A nanobody against a Phascolarctobacterium glycosyltransferase

The surface this nanobody covered was a largely hydrophobic patch of strands and loops, bordered by a helix, on a glycosyltransferase family 2 protein from Phascolarctobacterium. All structures and outcomes described here were computed, and none was measured.

Target sequence: MNKEPLINIIVPVYNTEKYIRKCLDSIVNQTYRNLEIILVDDGSTDSSGDICDEYAHKDARIKVIHKENGGVSSARNAALDLCTPGGGTSLPLLTVMIG

Starting nanobody: QVQLQESGGGLVQAGGSLRVSCAASGRTDYINAMAWFRQAPGKEREFLAAMYEYGFPLYGDSVRGRFTISRDYAKNSVDLQLDGLRPEDTAVYYCAAAALDIEDYDIDIEFYWGQGTQVTVSS

A model of the two together, with the target as the first chain:
Amino acid sequence: MNKEPLINIIVPVYNTEKYIRKCLDSIVNQTYRNLEIILVDDGSTDSSGDICDEYAHKDARIKVIHKENGGVSSARNAALDLCTPGGGTSLPLLTVMIG
Amino acid sequence: QVQLQESGGGLVQAGGSLRVSCAASGRTDYINAMAWFRQAPGKEREFLAAMYEYGFPLYGDSVRGRFTISRDYAKNSVDLQLDGLRPEDTAVYYCAAAALDIEDYDIDIEFYWGQGTQVTVSS
Repeated sequence: MNKEPLINIIVPVYNTEKYIRKCLDSIVNQTYRNLEIILVDDGSTDSSGDICDEYAHKDARIKVIHKENGGVSSARNAALDLCTPGGGTSLPLLTVMIG
Repeated sequence: QVQLQESGGGLVQAGGSLRVSCAASGRTDYINAMAWFRQAPGKEREFLAAMYEYGFPLYGDSVRGRFTISRDYAKNSVDLQLDGLRPEDTAVYYCAAAALDIEDYDIDIEFYWGQGTQVTVSS
């Protein structure tokens, strides 16, 4: 149903290479389809960041920010700067904590 | 499941104020965010404001400065104060909630709508 509002999902990512694929697979397969998914690689030193980039290549709803480690609030703020203004309505932000 | 109940809508003269409230019940411990939308006749549903679990508000551009979202911990509700109302604010106002259930890094996101409350602003 294309009447549903666009929902922004923010996923702070830090050193979660073992779990990030399962998490992202579950998000991209949600029954609610109208999503903008913003992955914020918060200075990961493992392959988490590369996995984020891989998923963004496969799903156009996914955008990736790579930044220096600053914690969840910093990651959320960076994602807010990336949210698409006027690409529909401004929408509730959902922060998914992994780990 | 989560159930949302809006209240506080009604008829008000231009320039007036109303406060709409949204109470959540059911499995509310998984609610990650609550939001207000509205839909005027013949228009798409429009985002107004959202409140995170951590109390950080966001506002849509069309209502910045006129509407205020707040959390009422005593009533377990999320309220929207509507000030400076104009006839073009006439709409059904909908509460929404996003619930987040994480089990073994498998994420389930549910989005819930209330039934809506009518706000009518007369000239």

Residues are numbered sequentially along each chain, without an antibody scheme. The binder's CDR3 ran from the target's Tyr19 along the helix bearing Lys22, Cys23 and Ser26, and onto the strand residues Ile7, Ile9, Leu94 and Val96. Its framework residues Phe37, Phe47 and Trp113 covered the target's Pro5 and the loop around Leu91. Each set of swaps was made on the working design, the best so far, and compared with it.

The first design was Tyr52→Phe + Ile102→Trp + Asp104→Glu + Tyr105→Ser. Tyr52 lay on the target's Leu93, Ile102 grazed Val96 and Met97, Asp104 formed a salt bridge with Lys22, and Tyr105 rested on Tyr19. In silico, affinity fell far below that of the starting design. No reliable pose emerged, so losing the ring at 105 was only one plausible cause.

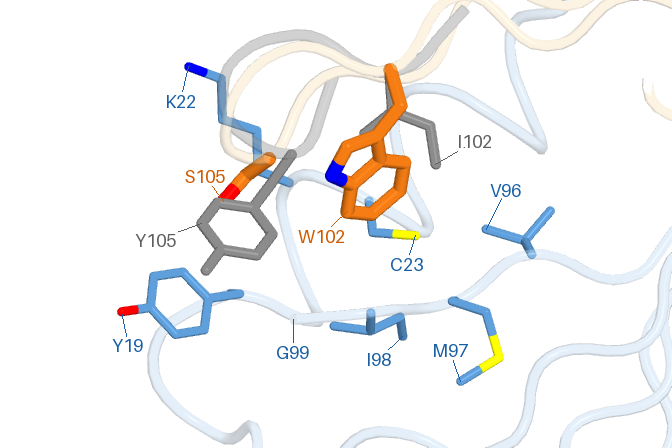
Tyr105→Ser and Ile102→Trp near the target's Tyr19, Lys22, Val96 and Met97, with old side chains gray, new ones orange and target residues blue. Dashes in these pictures mark polar contacts in a single prediction; the text counts only contacts that most of the models share.

Next came Asn32→Tyr + Ile109→Thr. Asn32, in CDR1, touched the target's Leu94, while Ile109 packed against Ile9, Gln30 and Leu94. The predicted outcome was a large loss of binding, with no dependable pose. A hydroxyl among those hydrocarbon side chains may have been costly, or the tyrosine too bulky.

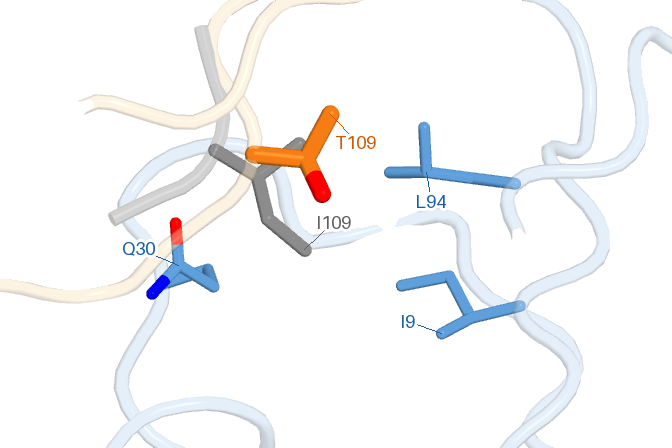
Ile109→Thr laid onto the earlier pose, with the target's Ile9, Gln30 and Leu94.

Ile107→Val + Phe111→Leu changed two CDR3 hydrophobes. Ile107 sat against the target's Cys23, Ile27 and Val96, and Phe111 against Ile7 and Tyr32. The modelled grip tightened, and this became the working design. Val107 gave up Cys23 but kept the other packing and the backbone hydrogen bonds to Ser26 and Gln30, while Leu111 also reached Pro5. One or both smaller side chains probably fitted more comfortably.

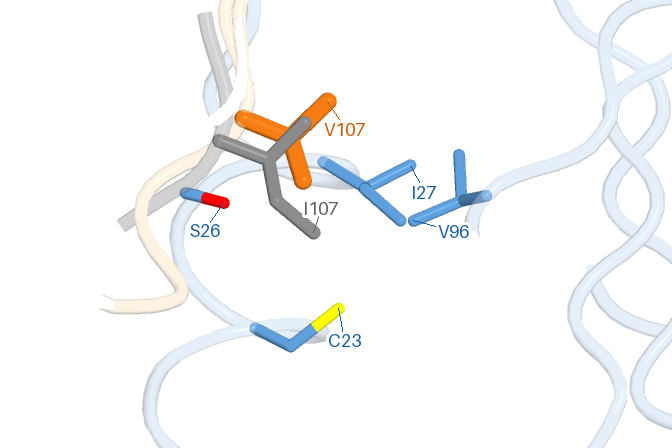
Ile107→Val with the target's Cys23, Ser26, Ile27 and Val96.

In Ile109→Val + Leu111→Glu, the outgoing isoleucine had touched the target's Ile9 and Gln30, and the leucine Pro5, Ile7 and Tyr32. Predicted recognition was far poorer, and the binder could not be placed with confidence. Burying a carboxylate on that nonpolar patch was the likelier problem.

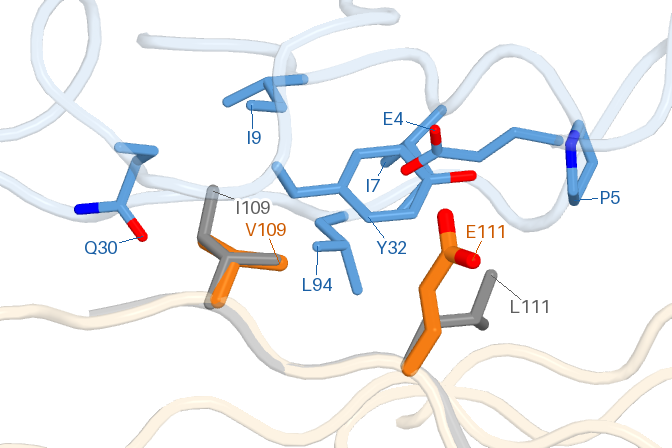
Leu111→Glu and Ile109→Val laid onto the earlier pose, with the target's Pro5, Ile7, Ile9 and Tyr32.

Asn32→Gln + Asp106→Thr replaced an amide lying on the target's Leu94 and an acid that only brushed Lys22 and Ser26. Computed affinity improved, and both swaps were carried forward. Gln32 kept Leu94 and hydrogen-bonded to the backbone of Thr95, presumably through its extra reach, while Thr106 settled on Ser26. Either could have supplied the gain.

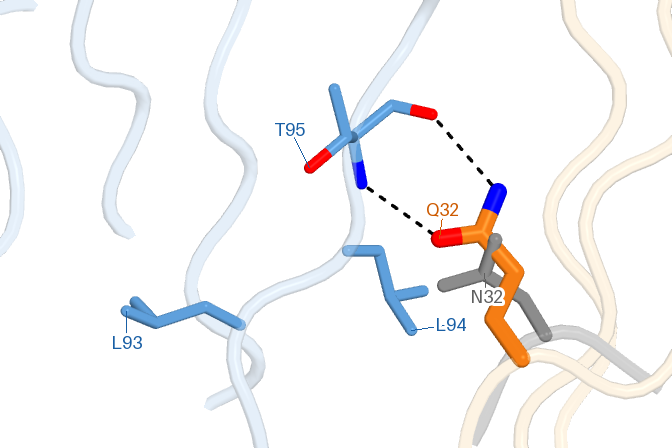
Asn32→Gln with the target's Leu93, Leu94 and Thr95.

Then came Tyr54→Phe + Leu100→Val + Asp101→Tyr + Asp108→Thr. Leu100 covered the target's Leu94 and Val96, Asp108 skimmed Gln30, and the other two had no stable partner. The predicted result was a gain in binding, making this the working design. Phe54, in CDR2, now lay against Arg76, and Val100 retained only Leu94. Tyr101 stayed clear of the target and Thr108 remained marginal. The arginine contact may have helped, as may shedding two charges, but neither was isolated.

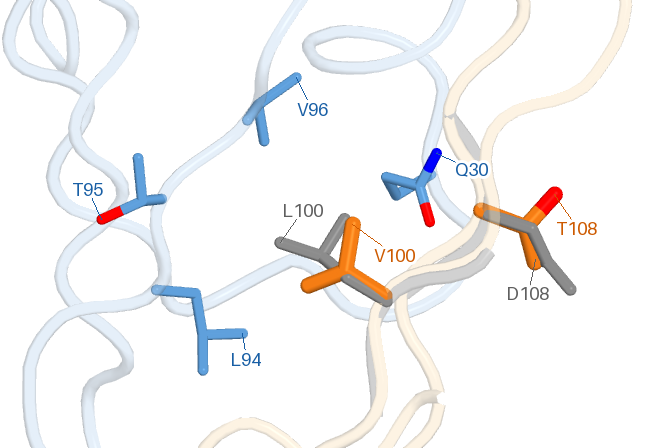
Leu100→Val and Asp108→Thr with the target's Gln30, Leu94 and Val96.

Leu58→Ala + Tyr105→Trp paired a CDR2 residue lacking steady contact with the ring on the target's Tyr19. The modelled grip neither tightened nor loosened, and the swaps were not kept. Trp105 preserved Tyr19 and the main-chain hydrogen bond with Cys23, and added Thr16 and Ile98. Apparently either ring served.

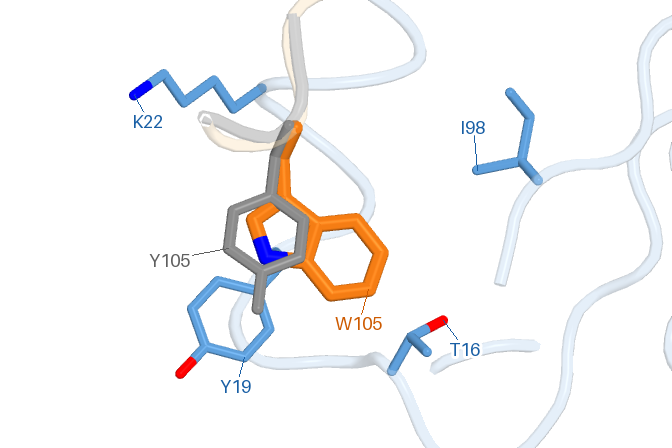
Tyr105→Trp with the target's Thr16, Tyr19, Lys22 and Ile98.

Val100→Tyr + Ile102→Asn altered the residues resting on the target's Leu94 and Val96, respectively. Recognition was predicted to be poorer than in the working design. Tyr100 moved onto Thr95 and Val96, and both new residues hydrogen-bonded to the backbone of Met97. Those bonds, which must compete with water, seemingly did not repay the lost aliphatic packing.

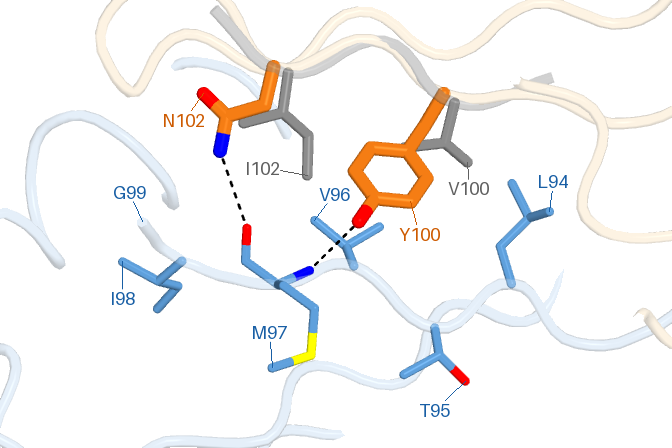
Val100→Tyr and Ile102→Asn with the target's Leu94, Thr95, Val96 and Met97.

In Phe56→Gly + Ala98→Val + Thr106→Glu + Thr108→Asp, Phe56 had no lasting contact by this stage, Ala98 touched the target's Leu94, Thr106 lay on Ser26, and Thr108 grazed Gln30. In silico, affinity was on par with the working design, which stayed. Val98 added Ile7 and Val96, and Glu106 reached Lys22 without a salt bridge. Positions 106 and 108 thus seemed able to tolerate acids.

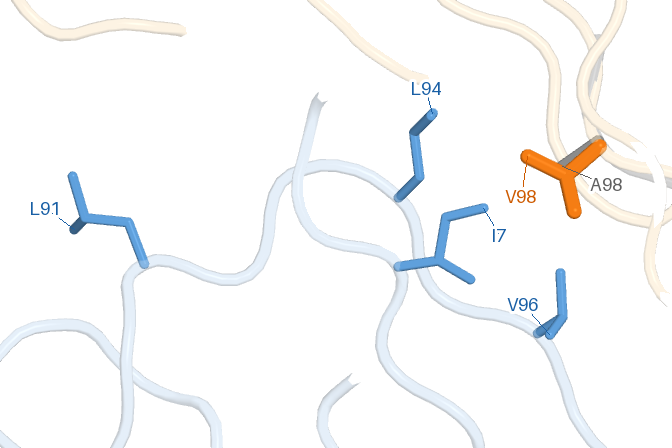
Ala98→Val with the target's Ile7, Leu91, Leu94 and Val96.

Phe56→Gly + Tyr105→Trp combined two earlier swaps, one at a ring with no steady partner and one at the ring on the target's Tyr19. The computed outcome was no real change in binding. Trp105 again added Thr16 and Gly56 made no stable contact, suggesting that the phenylalanine was dispensable.

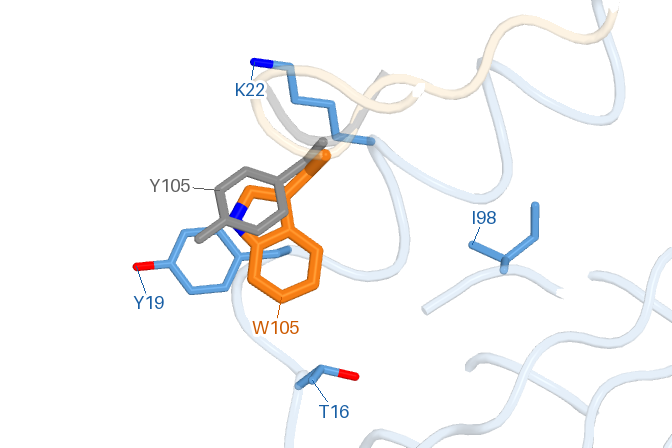
Tyr105→Trp, from the design that included Gly56, with the target's Thr16, Tyr19 and Ile98.

Ala98→Val + Ala99→Thr enlarged neighbouring CDR3 residues, of which only Ala98 consistently touched the target, at Leu94. The predicted grip stayed about the same. Val98 picked up Ile7, Thr99 found no partner, and the framework made new contacts with the target's Gly88 and Thr89. The added contacts brought no evident benefit.

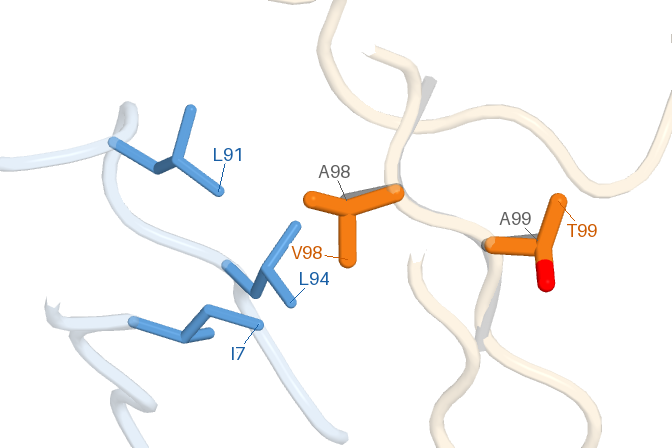
Ala98→Val and Ala99→Thr with the target's Ile7, Leu91 and Leu94.

Glu53→Ser + Ala98→Val joined the same swap over the target's Leu94 to one at a CDR2 acid without steady contact. Modelled recognition equalled that of the working design, which again stood. Val98 touched Ile7 and Leu94, and Ser53 stayed free. There appeared to be room for valine at 98, but no reward.

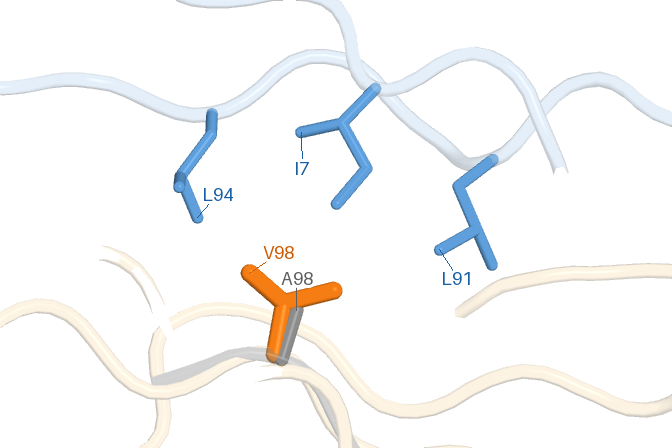
Ala98→Val, from the design that included Ser53, with the target's Ile7, Leu91 and Leu94.

In Ala50→Leu + Phe54→Ile + Ile102→Ala + Tyr105→Val, the old residues sat on the target's Pro92, Arg76, Val96 and Tyr19, in that order. Computed affinity declined steeply. Leu50 kept Pro92, but Ile54 scarcely reached Arg76 and Ala102 lost its contact. Val105 touched Tyr19, Lys22 and Cys23, yet the main-chain bond with Cys23 was gone. Several footholds weakened together, which probably explained the size of the drop.

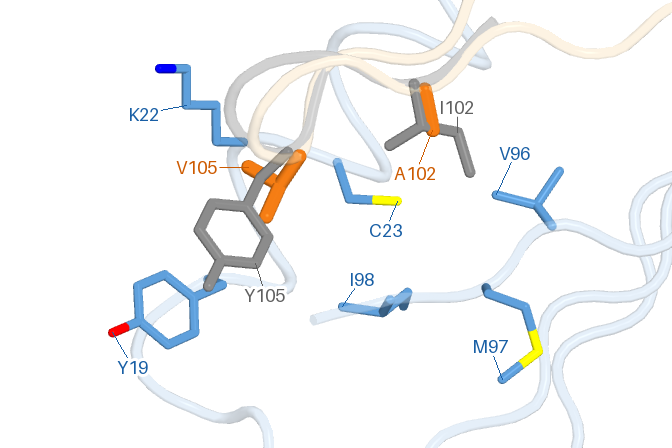
Tyr105→Val and Ile102→Ala with the target's Tyr19, Lys22, Cys23 and Val96.

Gln32→Phe + Ala98→Met changed two residues on the target's Leu94, the glutamine also bonding to the Thr95 backbone. A large loss of binding was predicted. Both new side chains met Leu93 instead of Leu94, with Met98 also on Ile7; the Thr95 bond vanished and Phe54 left Arg76. Added bulk likely disturbed the fit along this strand, consistent with the earlier design carrying tyrosine at 32.

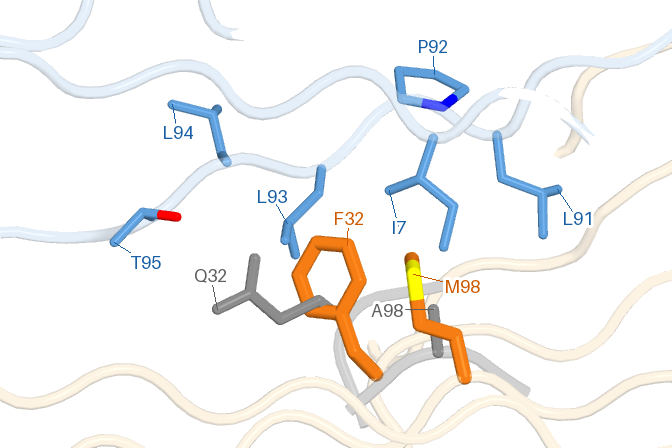
Gln32→Phe and Ala98→Met with the target's Ile7, Leu93, Leu94 and Thr95.

Next was Ala33→Met + Tyr52→Met + Val107→Thr + Ile109→Ser. Ala33 and Tyr52 both lay on the target's Pro92, Val107 on Ile27 and Val96, and Ile109 on Ile9 and Gln30. The modelled grip loosened greatly, leaving no trustworthy pose. Hydroxyls at two hydrophobic contacts were a reasonable suspect, though the methionines could have contributed.

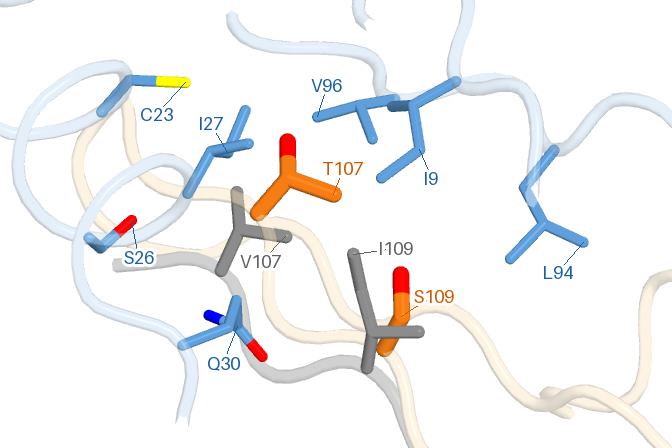
Val107→Thr and Ile109→Ser laid onto the earlier pose, with the target's Ile9, Ile27, Gln30 and Val96.

Tyr52→Phe + Leu111→Phe removed the hydroxyl from the ring on the target's Pro92 and restored the original residue where leucine touched Pro5, Tyr32 and Leu91. Predicted recognition was far poorer. Phe52 kept Pro92 and added Leu93, while Phe111 touched Ile7 and Tyr32 but lost Pro5 and Leu91. This agreed with a preference for leucine at 111, although the contacts hardly explained so large a fall, and the hydroxyl may have mattered too.

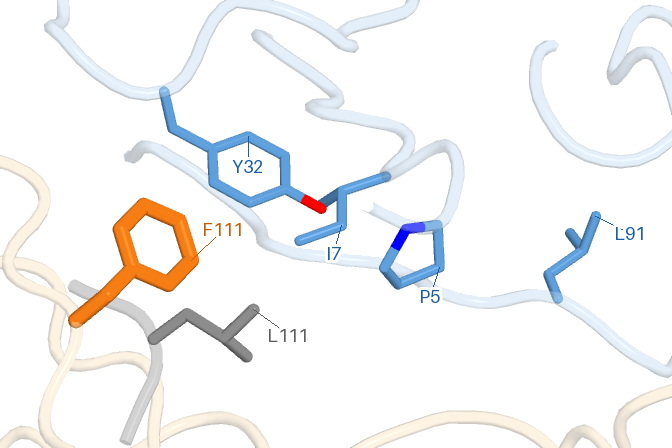
Leu111→Phe with the target's Pro5, Ile7, Tyr32 and Leu91.

In Pro57→Ala + Ala98→Val + Val100→Gly + Thr106→Gly, the proline had no steady partner, Ala98 and Val100 shared the target's Leu94, and Thr106 lay on Ser26. In silico, affinity dropped far below the working design's. The pose shifted: Val98 touched only Ile7, Gly100 lost contact, Gly106 merely skimmed Ser26, and Phe54 left Arg76. Since Val98 had been tolerated before, the glycines were likelier culprits, removing packing and making CDR3 more flexible.

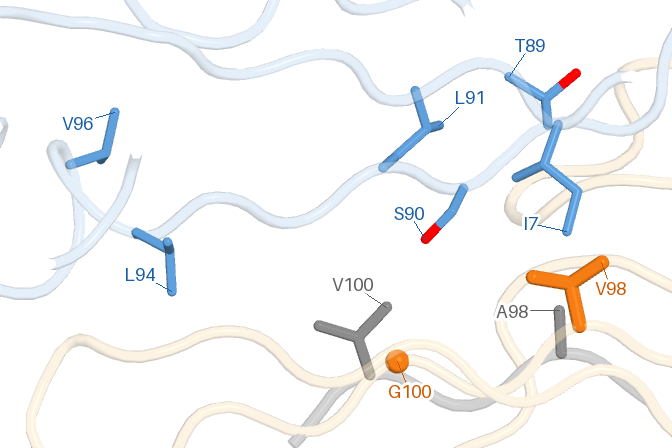
Ala98→Val and Val100→Gly with the target's Ile7, Leu91, Leu94 and Val96.

Val100→Leu + Ile102→Met + Ile109→Val + Leu111→Gly changed residues on the target's Leu94, on Val96, on Ile9 and Gln30, and on Pro5, Tyr32 and Leu91, respectively. The predicted outcome was a loss of binding. Leu100 regained Val96 and Val109 kept its partners while adding Ile7, but Met102 and Gly111 made only glancing contacts, and Phe54 left Arg76. Emptying position 111 probably contributed. Valine at 109 held a pose here, pointing back to Glu111 as the greater trouble in their earlier pairing.

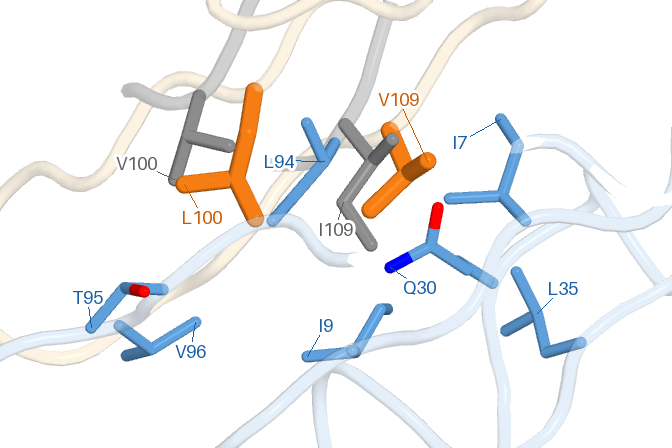
Ile109→Val and Val100→Leu with the target's Ile7, Ile9, Gln30, Leu94 and Val96.

The best design overall therefore carried Asn32→Gln + Tyr54→Phe + Leu100→Val + Asp101→Tyr + Asp106→Thr + Ile107→Val + Asp108→Thr + Phe111→Leu. It was predicted to bind far better than the start, with a confidently modelled interface.

Final nanobody: QVQLQESGGGLVQAGGSLRVSCAASGRTDYIQAMAWFRQAPGKEREFLAAMYEFGFPLYGDSVRGRFTISRDYAKNSVDLQLDGLRPEDTAVYYCAAAAVYIEDYTVTIELYWGQGTQVTVSS

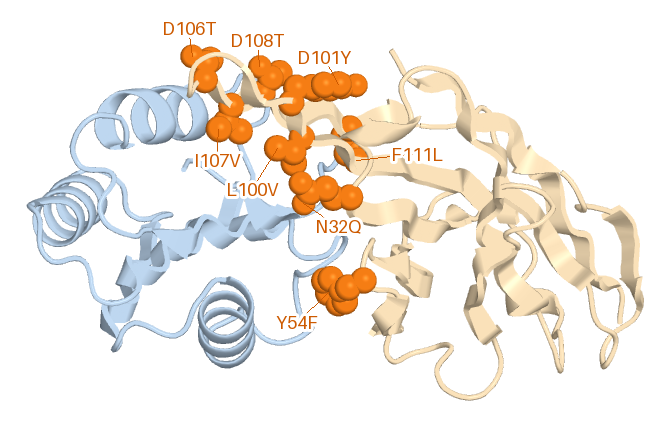
The final complex, with the target pale blue, the binder pale orange and side chains that differ from the start as orange spheres.

For this target, the predictions favored medium-sized aliphatic side chains along CDR3: Val100 on the target's Leu94, Ile102 on Val96, Val107 on Ile27 and Val96, Ile109 on Ile9, and Leu111 among Pro5, Tyr32 and Leu91. Along the helix edge they favored tyrosine or tryptophan at binder position 105, over the target's Tyr19, and the best design retained Asp104's salt bridge to Lys22 and the CDR3 backbone bonds to Cys23, Ser26 and Gln30. Elsewhere they favored the binder's Gln32 for reaching the Thr95 backbone, alanine or valine at 98, Tyr52 on Pro92 and Phe54 on Arg76, with framework contacts around Pro5 and Leu91 left intact. Binder positions 53, 56, 58, 99 and 108 looked permissive.

The predictions disfavored polar or charged residues at the aliphatic positions, glycine in place of a packing side chain, aromatic rings at 32 or 111, methionine at 98 and small residues at 105. Because every design combined swaps, these preferences remained inferences, and extra contacts alone did not reliably improve predicted binding.